Student: What chemical problem does this site on bacterial glutathione S-transferase pose?

The target sequence is: MAEGLKLADCINETCPWSGEPVSADSLIVYQDNVVGFCNPGCRDKFQKAVQLFDGIASQRPGEAN

The starting antibody Fv, numbered sequentially along each chain, is: VH: QLQLQESGPGLVKPSETLTLTCTVSGGSISKIFVWWVWIRQPPGKGLEWIGHIFSGIIAIYNPSLKSRVTVSVDTSKNQFSLKLNSVAATDTALYYCARSELTKGTPGFAIWGQGTLVTVSS VL: QSALTQPASVSGSPGQSITISCTGTSSDLGKSLAVSWYQQHPGKAPELMIYKVSERPSGVSDRFSGSKSGNTASLTISGLQAEDEADYYCSSLNSGGNWVFGGGTKLTVL

Tutor: A binder must cover nonpolar target side chains such as P16, W17 and F46 while accommodating a loop with exposed backbone groups and the acidic E13 and E20. Burying greasy surface generally pays, but polar groups stripped of water need new partners. All structures and binding effects here are predictions, not measurements, and may be mistaken.

Student: Each trial is compared with the best design so far, the reference. What comes of trial 1, heavy K104→Y with light N94→H?

Tutor: Predicted affinity falls. Heavy K104 hydrogen-bonds to the backbone of target A8 and C10, which tyrosine may be unable to mimic, while light N94 only grazes target W17 and S18. The variant has no reliable pose, so its contacts are unknown.

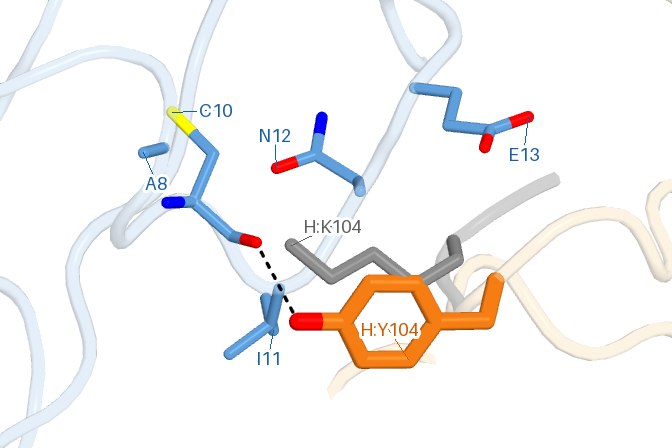
Heavy K104→Y is shown with the old side chain gray, the new one orange, and target residues including A8, C10 and I11 blue. These views use one predicted model apiece and draw its polar contacts as dashes; only those that persist from model to model count as bonds in the text.

Student: And trial 2, heavy L102→Y with light K31→W?

Tutor: Predicted affinity falls sharply. Heavy L102 rests against target N12 and P16, and light K31 against target E20. The bulkier rings may not fit, but the variant cannot be placed with confidence.

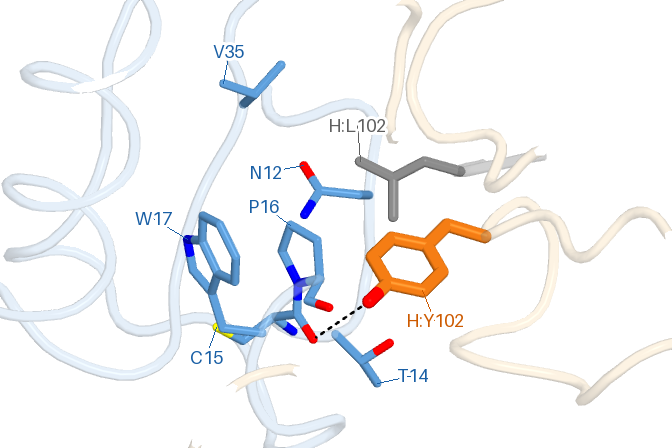
Heavy L102→Y appears beside target N12, T14 and P16.

Student: Trial 3 pairs heavy I32→H with heavy K104→L. What happens?

Tutor: There is a fall in predicted affinity. Heavy I32 contacts target Q31 in the reference, and the new pose is uncertain. Leucine at heavy 104 cannot donate lysine's side-chain hydrogen bonds, a plausible cost.

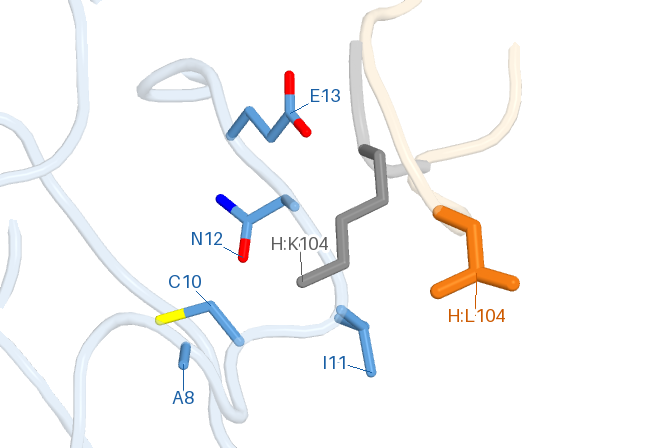
Heavy K104→L is drawn with target A8, C10 and E13.

Student: What about trial 4, light A34→L and light G96→D?

Tutor: Predicted affinity rises, and both changes enter the reference. In CDR-L1, alanine scarcely reaches target T14 and G19, whereas leucine settles against them. Light 96 only brushes target W17 before and after. Filling a gap with a nonpolar side chain is a reasonable explanation, though neither change is tested alone.

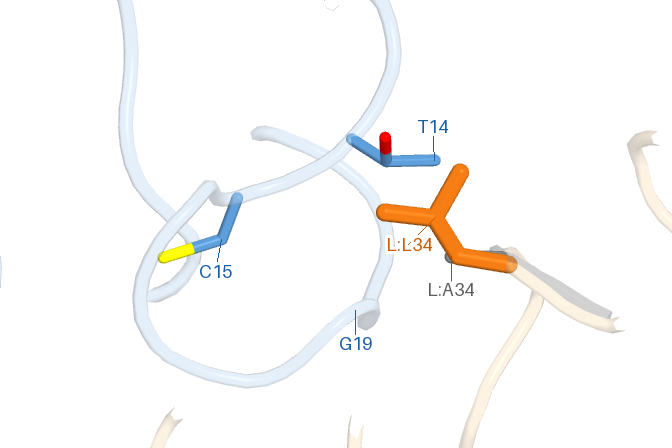
Light A34→L is shown near target T14, C15 and G19.

Student: How does trial 5 fare, with heavy F33→S and light L34→H?

Tutor: Predicted affinity holds about steady, so the reference stays. Serine gives up the ring's contacts with target N12, Y30, V35, F37 and F46, and histidine hardly meets target T14 and G19. However, the pose shifts, bringing hydrogen bonds from heavy W35 to the target P16 backbone and from heavy S55 to target Y30. These may compensate.

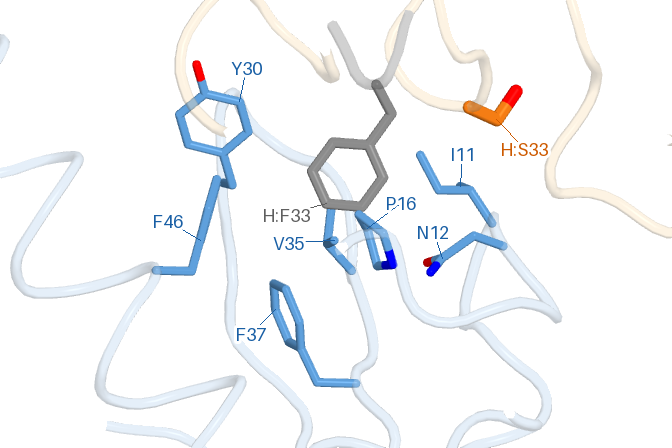
Heavy F33→S appears among target I11, Y30, V35 and F46.

Student: And heavy F33→I with light S32→N, in trial 6?

Tutor: Predicted affinity falls steeply. Isoleucine meets target I11 instead of phenylalanine's broad patch, and light 32 loses its faint touch on target S18 and G19. The pose shifts again, this time without new hydrogen bonds, which may explain the difference.

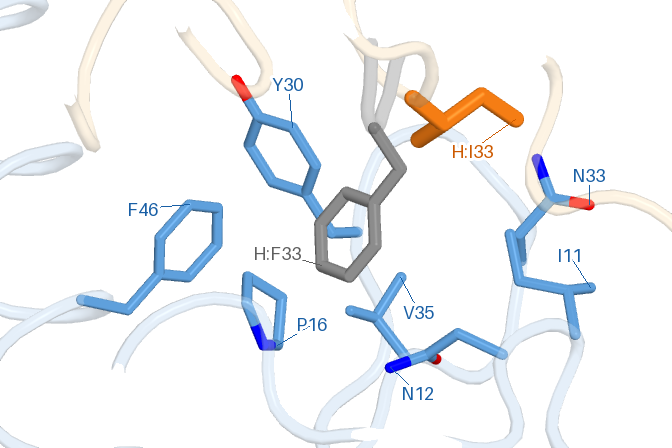
Heavy F33→I is drawn beside target I11, V35 and F46.

Student: Trial 7 makes light S32→H and light S95→T. What follows?

Tutor: Predicted affinity falls. Histidine gains a hydrogen bond to the target S18 backbone, while threonine remains marginal near target W17. Elsewhere, heavy I60 leaves target W17 and light K31 leaves target E20. Such losses may outweigh the gains.

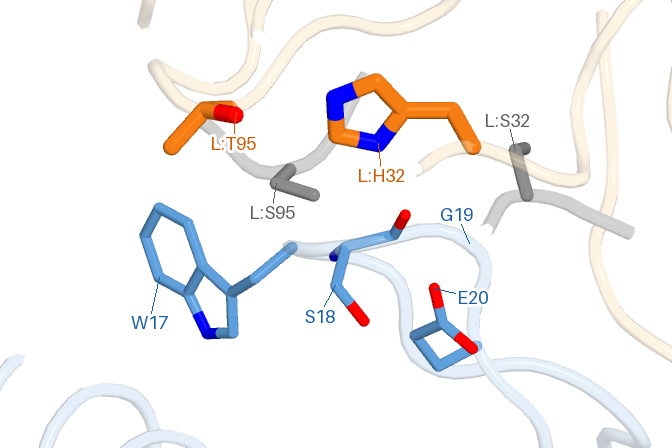
Light S32→H and S95→T appear with target W17, S18 and E20.

Student: What do heavy F54→A and light L33→S do in trial 8?

Tutor: They bring a large fall in predicted affinity. Heavy F54 covers target P16, while light L33 lies against target T14 and P21. Prolines offer good nonpolar surfaces, and shrinking both partners probably uncovers them, although no dependable pose emerges.

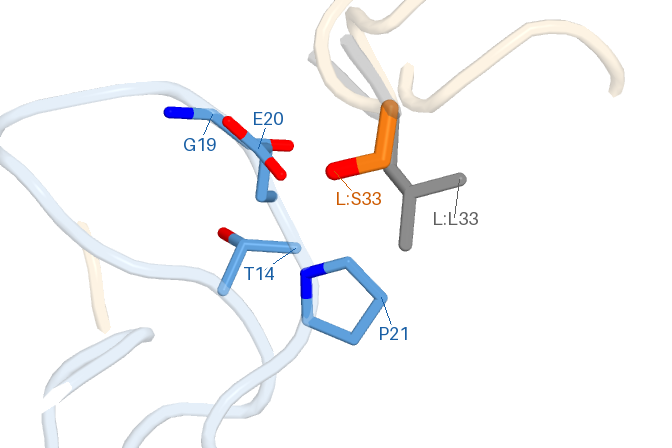
Light L33→S is laid onto the earlier design's pose beside target T14, G19 and P21.

Student: And trial 9, light N94→Y with light D96→W?

Tutor: Predicted affinity is essentially unchanged, and neither change is kept. Tyrosine stays peripheral. Tryptophan goes beyond aspartate's glancing contact, lying against target W17 and K45 and forming a backbone hydrogen bond with W17. Heavy L102 loses target T14, but the contacts do not clearly explain the tie.

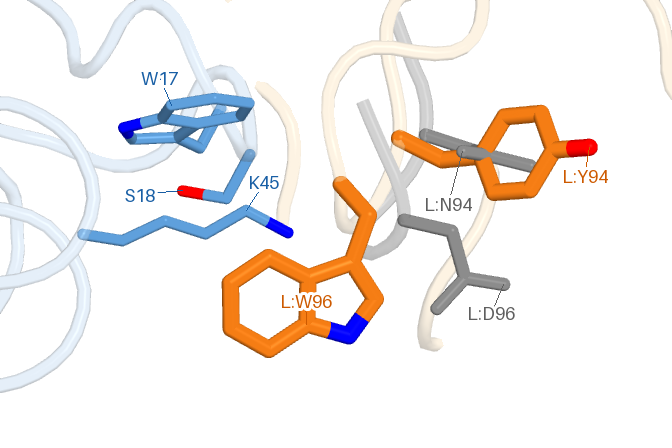
Light D96→W and N94→Y are shown near target W17, S18 and K45.

Student: Trial 10 combines heavy F54→V and heavy L102→Y. How does it compare?

Tutor: Predicted affinity falls a long way. Both original residues touch target P16, so shrinking one and enlarging the other may spoil the fit around it. The new arrangement is too uncertain to check.

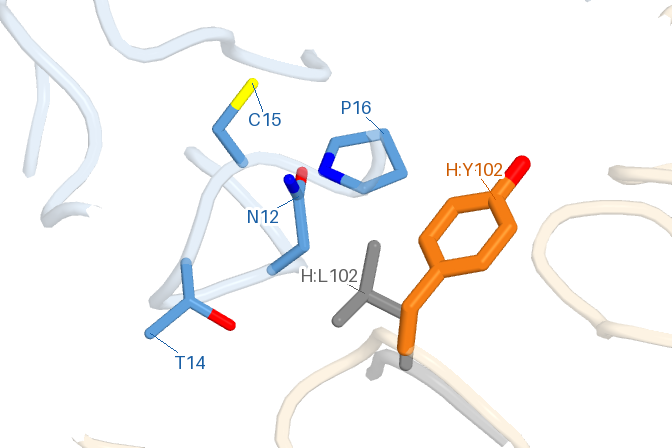
Heavy L102→Y is drawn near target N12, C15 and P16.

Student: What about light L34→H with light G97→L, trial 11?

Tutor: Predicted affinity falls heavily, and the pose is unresolved. In CDR-L3, light G97 bonds backbone to backbone with target W17, a close approach that leucine might obstruct. The same histidine is tolerated in trial 5, which points toward the leucine, though the accompanying change differs.

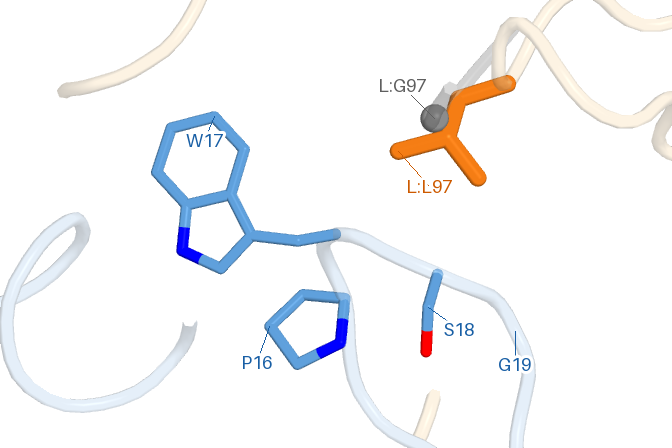
Light G97→L appears beside target P16, W17 and S18.

Student: And trial 12, heavy F33→M with light L34→W?

Tutor: The fall in predicted affinity is large. Methionine keeps target N12 and V35 and adds I11, but loses the aromatic Y30, F37 and F46. Tryptophan trades target T14 for E13 and hydrogen-bonds to the G19 backbone. That apparently cannot replace the original packing.

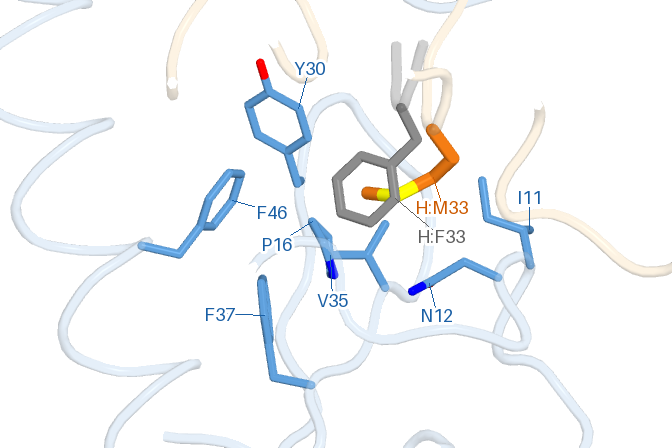
Heavy F33→M is shown among target N12, V35, F37 and F46.

Student: Trial 13 brings heavy I57→F and light L33→G. With what result?

Tutor: Predicted affinity stays roughly level, leaving the reference in place. Phenylalanine keeps target F53 and exchanges Y30 for A49 and V50 on the helix. Glycine loses target T14 and P21 but preserves the backbone bond to G19, which needs no side chain. Gains and losses may cancel.

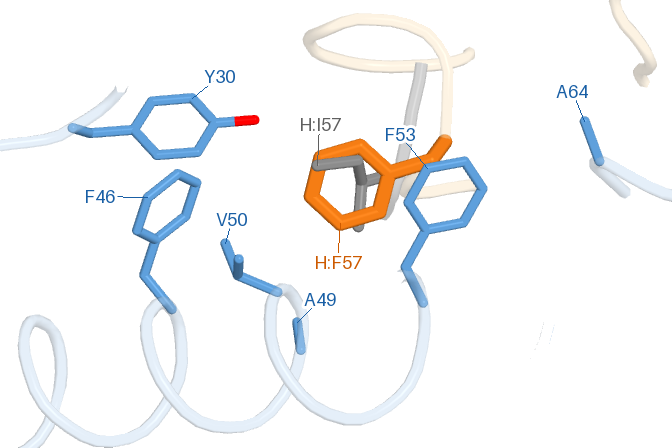
Heavy I57→F is drawn with target A49, V50 and F53.

Student: How about heavy F54→I and heavy K104→S in trial 14?

Tutor: Predicted affinity falls markedly, with no trustworthy pose. Heavy K104 only skims target I11 in this reference, so losing the flat ring of heavy F54 against target P16 may matter more, but the effects cannot be separated.

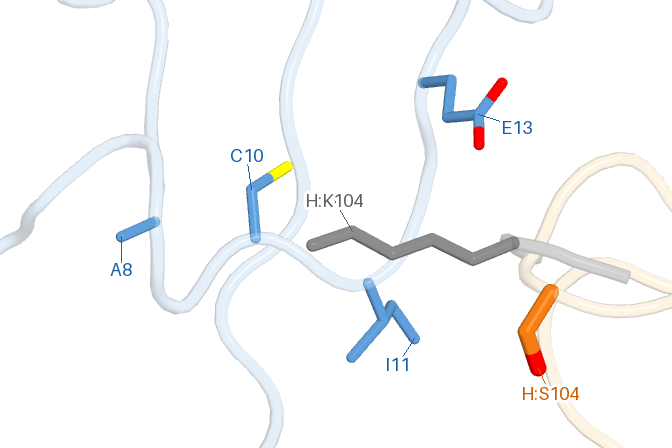
Heavy K104→S appears near target A8, C10 and I11.

Student: And trial 15, heavy S55→N with light G97→S?

Tutor: Predicted affinity rises, and the reference takes both changes. In CDR-H2, serine hardly reaches target Y30, whereas the longer asparagine hydrogen-bonds to it and contacts F46. Light S97 retains the backbone bond to target W17, adds a side-chain bond to that backbone, and nestles against the residue. Either or both may help by supplying polar partners with little bulk.

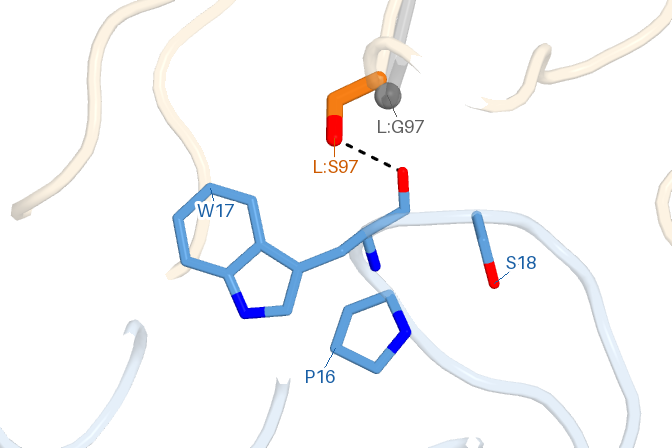
Light G97→S is shown with target P16, W17 and S18.

Student: What happens in trial 16, heavy T103→E with light S97→I?

Tutor: Predicted affinity falls far below the reference. Glutamate puts a charge where threonine meets the nonpolar target I11, and isoleucine replaces the hydroxyl bonded to target W17 with branched bulk. Both are plausible penalties, but there is no reliable structure to confirm them.

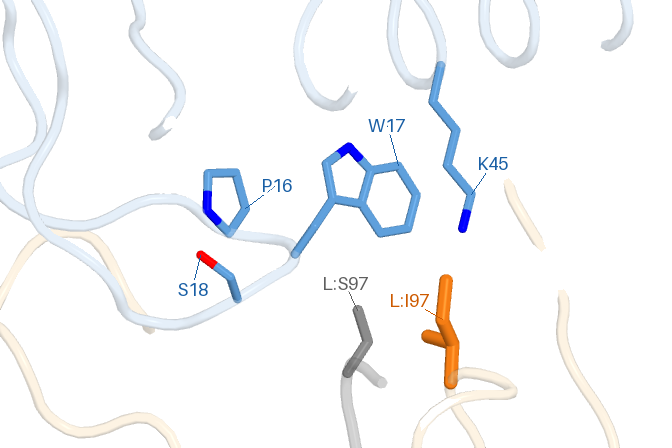
Light S97→I is drawn beside target W17, S18 and K45.

Student: Trial 17 has heavy F33→I and light S97→Y. How does it do?

Tutor: Predicted affinity again falls sharply. Isoleucine retains target N12 and V35 but loses P16, F37 and F46. Tyrosine lies against target W17 and S18 without serine's hydrogen bonds, suggesting that its ring prevents the close backbone approach.

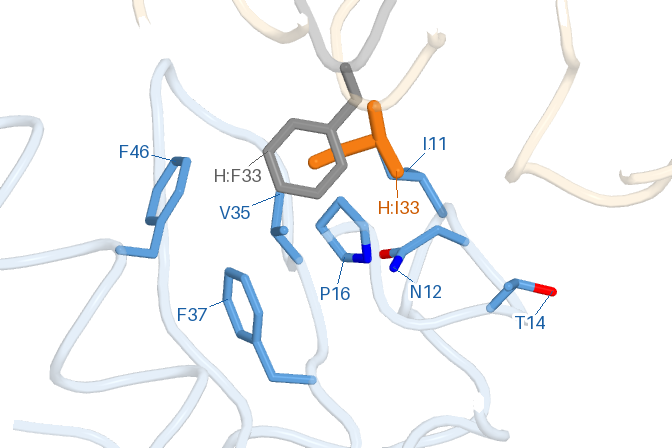
Heavy F33→I appears among target N12, P16, V35 and F37.

Student: And light L34→F with light S95→K, in trial 18?

Tutor: Predicted affinity falls greatly. Phenylalanine touches target T14 and G19 as leucine does, and lysine turns a faint contact into a salt bridge with target E20. Heavy K104 loses its backbone bond to target I11, but the contacts do not readily explain so large a fall.

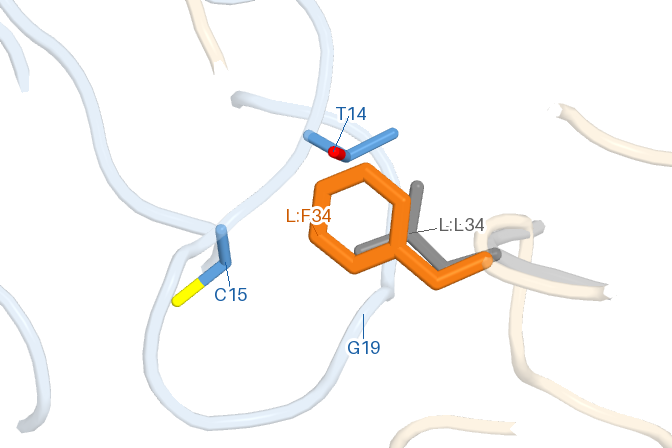
Light L34→F is shown beside target T14, C15 and G19.

Student: Which design is best overall?

Tutor: The one from trial 15, carrying heavy S55→N and light A34→L, G96→D and G97→S. Its predicted affinity is far above that of the start, with moderate confidence in the modelled interface.

Its sequence is: VH: QLQLQESGPGLVKPSETLTLTCTVSGGSISKIFVWWVWIRQPPGKGLEWIGHIFNGIIAIYNPSLKSRVTVSVDTSKNQFSLKLNSVAATDTALYYCARSELTKGTPGFAIWGQGTLVTVSS VL: QSALTQPASVSGSPGQSITISCTGTSSDLGKSLLVSWYQQHPGKAPELMIYKVSERPSGVSDRFSGSKSGNTASLTISGLQAEDEADYYCSSLNSDSNWVFGGGTKLTVL

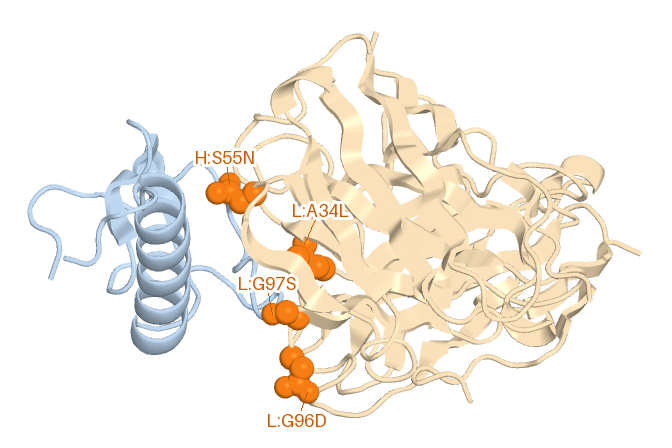
The final complex shows the target pale blue and the binder pale orange, with side chains that differ from the start as orange spheres.

Student: So what does this target want from a binder?

Tutor: The predictions favor nonpolar cover for target P16, from heavy W35, F54 and L102, and for target W17, from heavy I58 and I60. They generally favor phenylalanine at heavy 33 against target V35, F37 and F46, although a serine variant ties in a shifted pose. Backbone hydrogen bonds from heavy K104, light L33 and light S97 hold the target loop at I11, G19 and W17, respectively, while light K52 pairs with target E13.

Around that core, they favor modest growth: leucine at light 34, a hydrogen-bonding asparagine at heavy 55, and a small polar serine at light 97. They disfavor designs with bulk at light 97, phenylalanine or tryptophan at light 34, tyrosine at heavy 102, or replacements for heavy F54 or K104. Since every change comes paired, these preferences are inferences. Above all, they favor preserving the existing fit, because an added hydrogen bond or salt bridge does not reliably raise predicted affinity.